A nanobody against the endoribonuclease YbeY

A glutamate sits on a strand of this YbeY, from an Omnitrophica bacterium, offering a charged side chain amid leucines and aromatic rings. To one side lies a helix bearing an arginine, and to the other a loop with a phenylalanine and a tyrosine. The binder is a 113-residue nanobody, numbered sequentially along its chain. All structures here are models, and every effect on binding is computed from them, not measured.

Target sequence: MKIEITNRQKIKRVNLKQLRRYLTKTARLLSISGKKISLLLCDNKLITDLNQRYFKKARPTDVIAFNLSDCFDPDYLGEVVVSVEEAVKVSGQLDLPWQEELLLYCVHGVLHLLGYDDRSKIKRAAMEKKQLQIMRVIK

Starting nanobody: DVQLVESGGGLVQPGGSLRLSCAASESSFIPAIDAWYRQGPGEQRELVAVILLSGTTKYADSVKGRFTISRDNAKNMVYLLMSNLRPEDTAVYYCNRDGREPWGQGTQVTVSS

Structure prediction before any mutation:
């Protein structure tokens, strides 16, 4: 999978090479190795602005996925925006590595681009099961 | 909600160039996915160019290599540089951030000899 990463945060030094490696394994497991995505790493200020603009929620969130599969490039899935700041905050509260939390946000965003949905209890449970399966294999 | 105002259209000869501008009503910069659409006489509105949050650009095949979308984040402006214009590029051009209502009035581009 071709992954274009843009880093617009200074909260943590993210190992972009390792992140690409994990997401390439994720793409293999999901049979999307020939697809392309954009990944934007940001802080809570930026993702709050996006959440307010597109979803009318003036609060931080962990990940936003913009499905952009259209007639221009059939191999392009879309743009995933993840907050490194939220990953640090949540992982600190759970006493977990922030790098694992960030990776989970990225995997979650990719699943959204594939049409996974977490708006109902049944759909959320299916998505969480898939996320867990992926995380256990790619690490 | 953000108001988007298109400008820069006009009458131009085939092979000419124009730069369209799109001004957002927001007083502060908020990142967005920005797009240009066009609608010719009796036609449906079609997506022409998009610029992603990352800055990646994508184009319809009919304009690829001739049109360039760009964004000035400091000025909260979106542009469409159109070069080597053809009569089939004649349309009302619209900018939009989420592909839905409300649409602006657009700016007319007319390419004729």
């Amino acid at each position: 999978m071709k992954i274009e990463i843009t880093n617009r945060q200074k909260i943590k030094r993210v190992n972009l090479k390792q992140l690409r490696r994990y997401l390439t394994k994720t793409a293999r497991l999901l049979s999307i190795s020939g697809k392309k995505i954009s990944l934007l790493l940001c802080d809570n200020k930026l993702i709050t602005d996006l959440n307010q603009r597109y979803f009318k929620k003036a609060r931080p969130t962990d990940v936003i996925a913009f499905n952009l599969s259209d007639c221009f490039d059939p191999d392009y899935l879309g743009e995933v925006v993840v907050s490194v700041e939220e990953a640090v905050k949540v992982s600190g509260q759970l006493d977990l590595p922030w790098q694992e939390e960030l990776l989970l946000y990225c995997v979650h965003g990719v699943l959204h681009l594939l049409g996974y949905d977490d708006r109902s209890k049944i759909k959320r449970a299916a998505m969480e099961k898939k996320q867990l399966q992926i995380m256990r294999v790619i690490k | 909600d953000v108001q988007l105002v298109e400008s820069g259209g006009g009458l131009v000869q085939p092979g000419g160039s124009l730069r369209l501008s799109c001004a957002a009503s927001e007083s502060s910069f908020i990142p967005a996915i920005d797009a240009w659409y066009r609608q010719g006489p009796g036609e449906q509105r079609e997506l022409v160019a998009v610029i992603l949050l990352s800055g990646t650009t994508k184009y319809a095949d009919s304009v690829k290599g001739r049109f360039t979308i760009s964004r000035d984040n400091a000025k909260n402006m979106v542009y469409l540089l159109m070069s080597n214009l053809r009569p089939e590029d004649t349309a009302v051009y619209y900018c939009n951030r989420d592909g839905r209502e409300p649409w602006g009035q657009g700016t007319q581009v007319t390419v004729s000899s």

That glutamate is the target's Glu79, and the binder's CDR2 hydrogen-bonds to it through Leu53 and Ser54. CDR1 lies along the helix carrying the target's Arg53 and Tyr54, while CDR2 and the framework cover its loop at Phe72 and Tyr76. The starting design is the first running best.

The binder is altered by E26Y/L53W, and its predicted grip loosens. In CDR1, Glu26 forms a salt bridge with the target's Arg53, which tyrosine cannot do. Leu53 nestles against the target's Leu50, Phe66 and Glu79, where tryptophan may be too bulky. The mutant has no reliable pose, so both explanations are guesses.

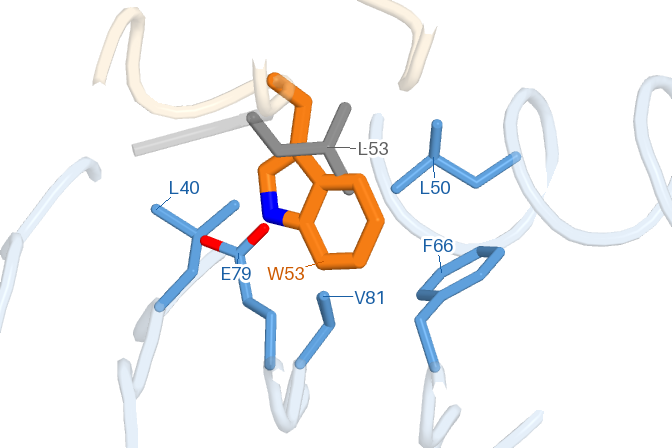
L53W beside the target's Leu50, Phe66 and Glu79, with the old side chain gray, the new one orange and target residues blue. The close-ups each come from a single predicted structure, whose polar contacts are dashed; only those that persist from model to model count as bonds in the text.

In a word, the prediction for L53H/K58W is worse. Histidine brings a polar ring to the largely greasy hollow around the binder's Leu53, and tryptophan replaces a CDR2 lysine lying against the target's Phe72 and Tyr76. Again the model cannot place the binder with confidence, and either swap could be responsible.

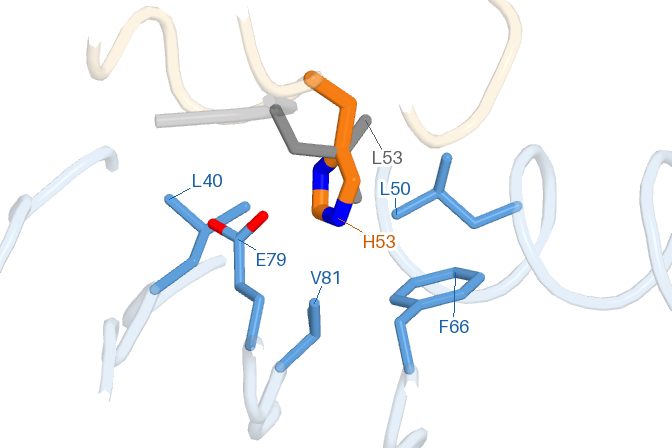
L53H with the target's Leu40, Leu50, Phe66 and Glu79.

With P31V/R97Y, predicted binding deteriorates. Pro31 in CDR1 touches the target's Leu46, and Arg97 in CDR3 sits near the like-charged target Arg53. Removing that repulsion sounds helpful, but losing proline may relax the shape of CDR1. No dependable pose emerges to settle it.

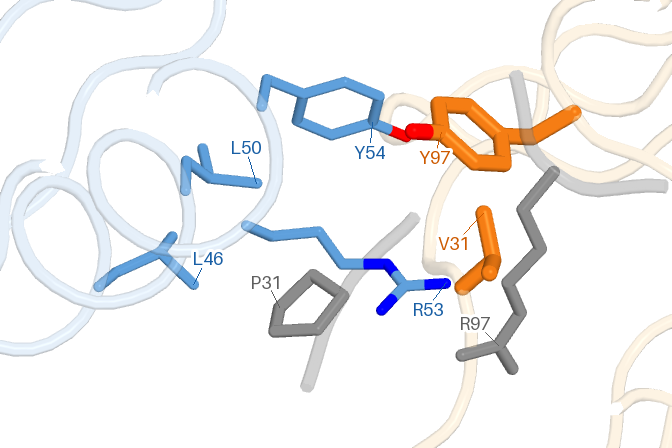
P31V/R97Y laid onto the earlier design's pose, near the target's Leu46, Leu50, Arg53 and Tyr54.

L53Y/R97W likely makes a looser binder, once more with an uncertain pose. Every ring tried in place of the binder's Leu53 has now accompanied a setback. I suspect the hollow prefers a compact aliphatic group, though each ring came with another swap. The starting design remains the running best.

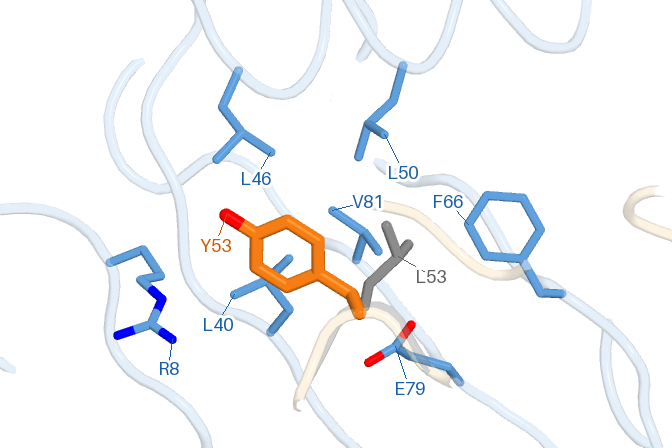
L53Y among the target's Arg8, Leu50, Phe66 and Glu79.

K58L is expected to raise affinity greatly. Leucine meets the same target rings as lysine did, Phe72 and Tyr76, and the binder's Ser54 gains a hydrogen bond to the target's Ser38. Presumably leucine covers the aromatic patch without the cost of holding a charge against it. This mutant becomes the running best.

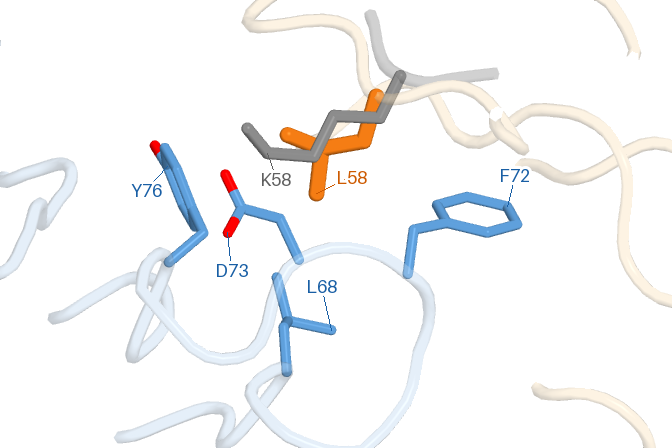
K58L with the target's Leu68, Phe72 and Tyr76.

Adding L52H/T56R to CDR2 loosens the modelled grip sharply. Leu52 rests against the target's Leu68, Tyr76 and Glu79, and Thr56 hydrogen-bonds to its Glu4. An arginine near glutamate looks attractive, but it may be too long here, and histidine may suit the greasy contact poorly. Without a trustworthy pose, neither idea can be checked.

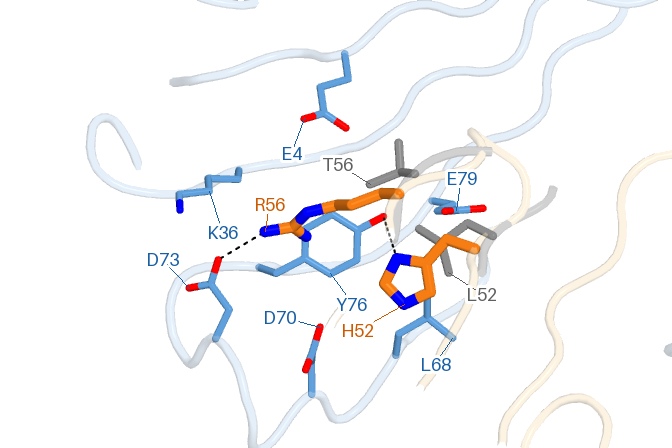
L52H/T56R near the target's Glu4, Leu68, Tyr76 and Glu79.

For T56S/D98L, the forecast is better. Serine keeps the hydrogen bond to the target's Glu4. In CDR3, Asp98 lay against the target's Tyr54, whereas Leu98 reaches its Leu68, a natural hydrophobic partner. The binder's Arg97 and Arg100 settle against the target's Arg53 and Tyr54 respectively, although Leu52 leaves the target's Leu68 and Ser54 loses its bond to Ser38. The credit cannot be divided, and both swaps enter the running best.

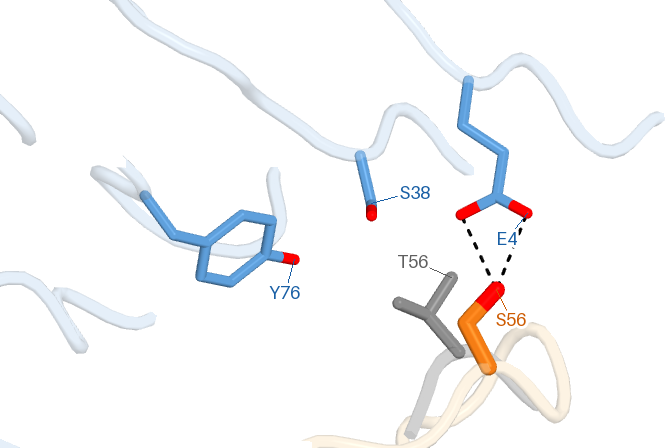
T56S with the target's Glu4, Ser38 and Tyr76.

Under L52F/R100Y, computed binding deteriorates badly. Phe52 adds the target's Leu68 and Glu79 to the Tyr76 contact that leucine made, but the binder's Leu98 is no longer against Leu68. Tyr100 stays beside the target's Tyr54 and lacks arginine's hydrogen bond to the target backbone at Arg53. A ring at binder position 52 may crowd its neighbours, though the second swap clouds that reading.

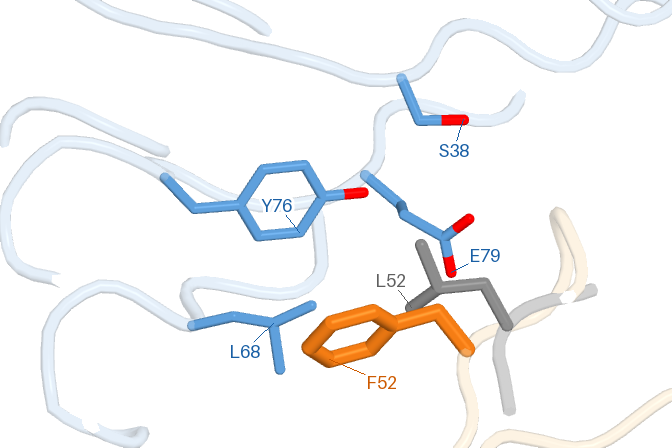
L52F with the target's Leu68, Tyr76 and Glu79.

L53I/G99F probably yields a tighter binder. Ile53 keeps the backbone hydrogen bonds to the target's Arg8 and Glu79 and still touches Leu40 and Leu50, giving up Phe66. Neither glycine nor phenylalanine at CDR3 position 99 makes a steady contact. Elsewhere, the binder's Glu101 gains a salt bridge to the target's Arg53 and Pro31 meets the target's Asp49, while Leu98 leaves the target's Leu68. The benefit may therefore be indirect. The pair is carried forward.

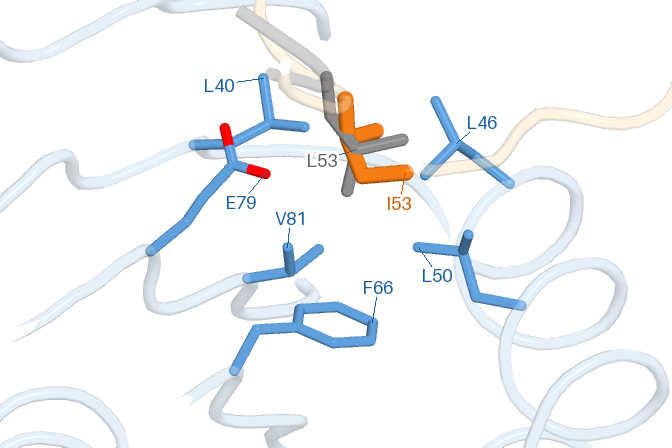
L53I among the target's Leu40, Leu50, Phe66 and Glu79.

S56Y/Y59F, both in CDR2, is expected to lower affinity. Tyr56 lies against the target's Tyr76, abandoning serine's partner Glu4, and position 59 only grazes the target's Phe72 with either ring. The binder's Phe99 finds the target's Tyr54, but Ile30 loses a backbone hydrogen bond to the target's Arg53. As with arginine, a large side chain may fit position 56 poorly.

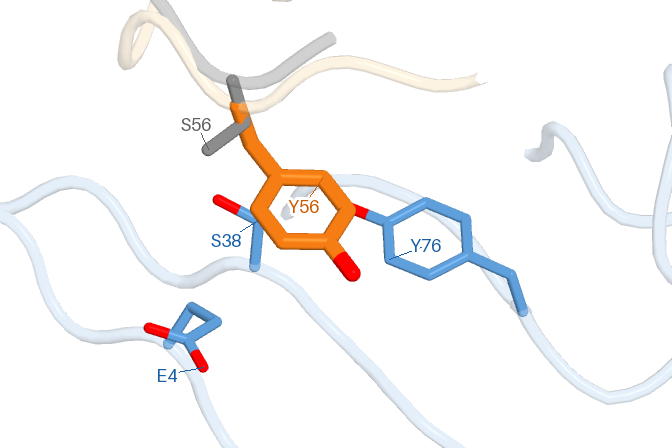
S56Y with the target's Glu4, Ser38 and Tyr76.

P31I alone weakens the predicted hold. Proline touches the target's Asp49 and Leu50 and makes a backbone hydrogen bond to Arg53, while isoleucine keeps only Leu50. The binder's Ala32 picks up the target's Tyr54, apparently too little in return. Proline's ring probably shapes CDR1 to fit the helix.

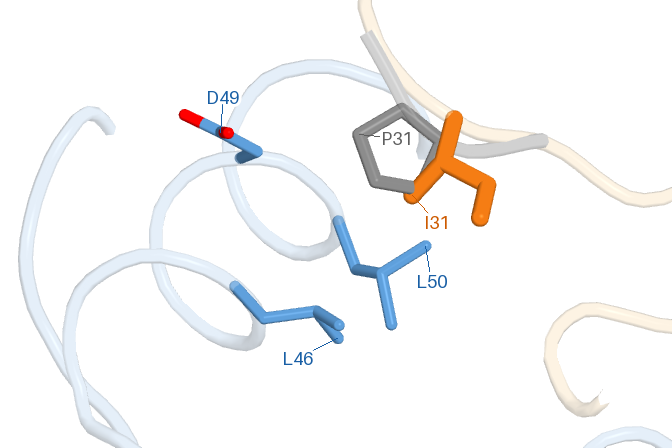
P31I beside the target's Leu46, Asp49 and Leu50.

I would sum up the prediction for S54N/Y59Q as neutral. Asn54 retains the backbone bonds to the target's Arg8 and Glu79 and the contact with Thr6, trading serine's side-chain bond to Glu79 for one to Glu4. Gln59, like tyrosine, hardly reaches the target's Phe72. The binder's Phe99 gains the target's Phe66 while Glu101 loses its salt bridge. These exchanges seem to cancel, and the running best stands.

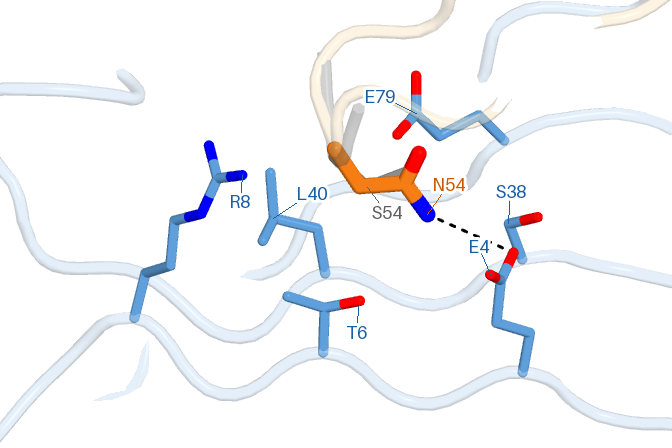
S54N with the target's Glu4, Thr6, Arg8 and Glu79.

After E26D/L58I, modelled binding falls steeply. Asp26 still pairs with the target's Arg53, Ile58 still meets its Phe72 and Tyr76, and only the contact of the binder's Pro31 with the target's Asp49 disappears. The contacts do not explain so large a drop. A shorter acid or a branch nearer the backbone could each disturb the fit.

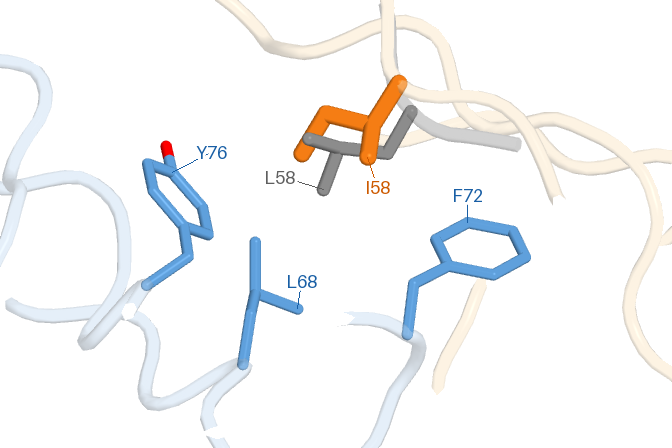
L58I with the target's Leu68, Phe72 and Tyr76.

P31N likely leaves the binder looser. Asparagine looks comfortable locally: it hydrogen-bonds to the target's Asp49, exchanges Leu50 for Leu46 and keeps the backbone bond to Arg53. The binder's Ile53 also regains the target's Phe66. Yet Glu26 and Glu101 both lose their salt bridges to the target's Arg53, and Ile30 no longer rests against it. This again suggests that proline organizes the surrounding interface.

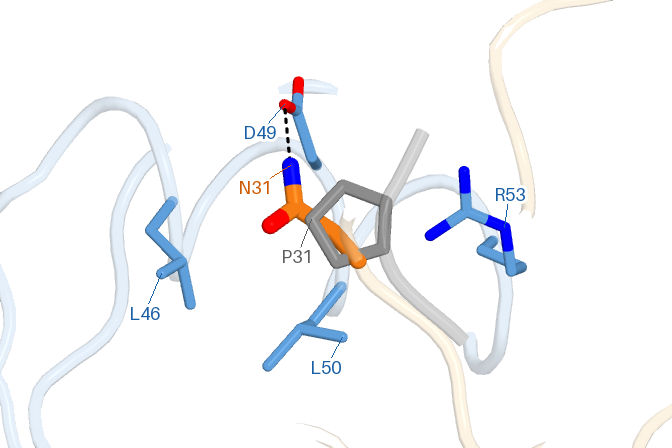
P31N with the target's Leu46, Asp49, Leu50 and Arg53.

E26L/S54Y is expected to cut affinity heavily. Leu26 only brushes the target's Arg53, with no salt bridge. The binder's new tyrosine lies against the target's Arg8, Leu40 and Leu46 but makes none of serine's hydrogen bonds. Ile53 gains the target's Phe66, while Ile30, Pro31 and Leu52 each lose an interaction. Both swaps trade polar anchors for nonpolar contact, so either could be costly.

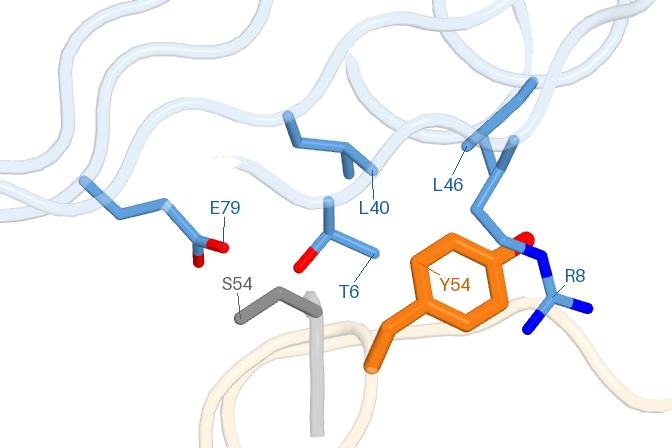
S54Y among the target's Arg8, Leu40, Leu46 and Glu79.

The binder is altered by S56V/R100G, and its predicted grip tightens. Val56 rests against the target's Glu4 without serine's hydrogen bond, so that bond appears dispensable. Gly100 gives up arginine's contact with the target's Tyr54, and the binder's Phe99 takes it over, perhaps because CDR3 has more freedom. The binder's Ser54 also gains a hydrogen bond to the target's Ser38 and touches its Leu40. Both swaps are kept, with neither isolated.

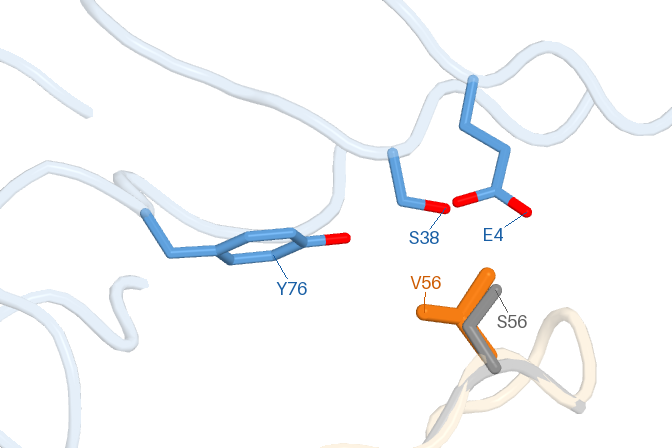
S56V with the target's Glu4, Ser38 and Tyr76.

That mutant is the overall best. It differs from the start by L53I/T56V/K58L/D98L/G99F/R100G, has a confidently modelled interface, and is predicted to bind far better.

Final nanobody: DVQLVESGGGLVQPGGSLRLSCAASESSFIPAIDAWYRQGPGEQRELVAVILISGVTLYADSVKGRFTISRDNAKNMVYLLMSNLRPEDTAVYYCNRLFGEPWGQGTQVTVSS

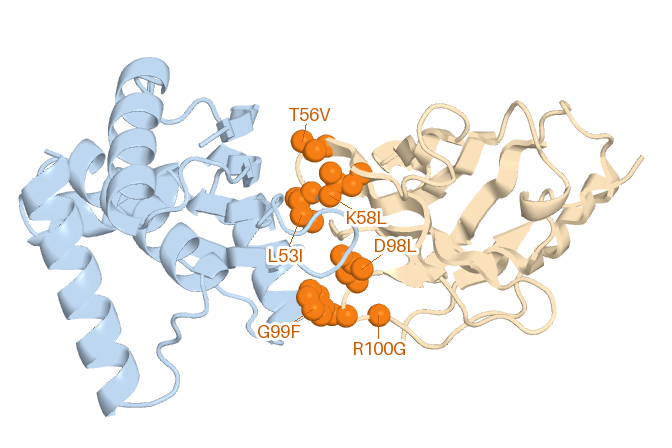
The final complex, with the target pale blue, the binder pale orange and side chains that differ from the start as orange spheres.

The predictions favor a binder that holds three parts of this target. At the target's Arg8 and Glu79, they favor backbone hydrogen bonds from binder positions 53 and 54, with a compact aliphatic side chain at 53 and a small polar one at 54. On the target's Phe72 and Tyr76, they favor leucine at binder position 58, the only gain traced to a single swap, supported by Leu47, Val50, Leu52 and Ala60. Around the target's Arg53, they favor keeping the binder's Pro31, Glu26 and Glu101.

Less certainly, because these swaps came in pairs, they favor a small residue at binder position 56 and a CDR3 with Leu98 against the target's Cys71, Phe99 against its Tyr54 and Phe66, and glycine at 100. They argue against replacing the binder's Pro31, against rings at binder positions 52 to 54, and against bulk at 56. Even conservative swaps deserve caution, since the same contacts can accompany a much weaker predicted grip.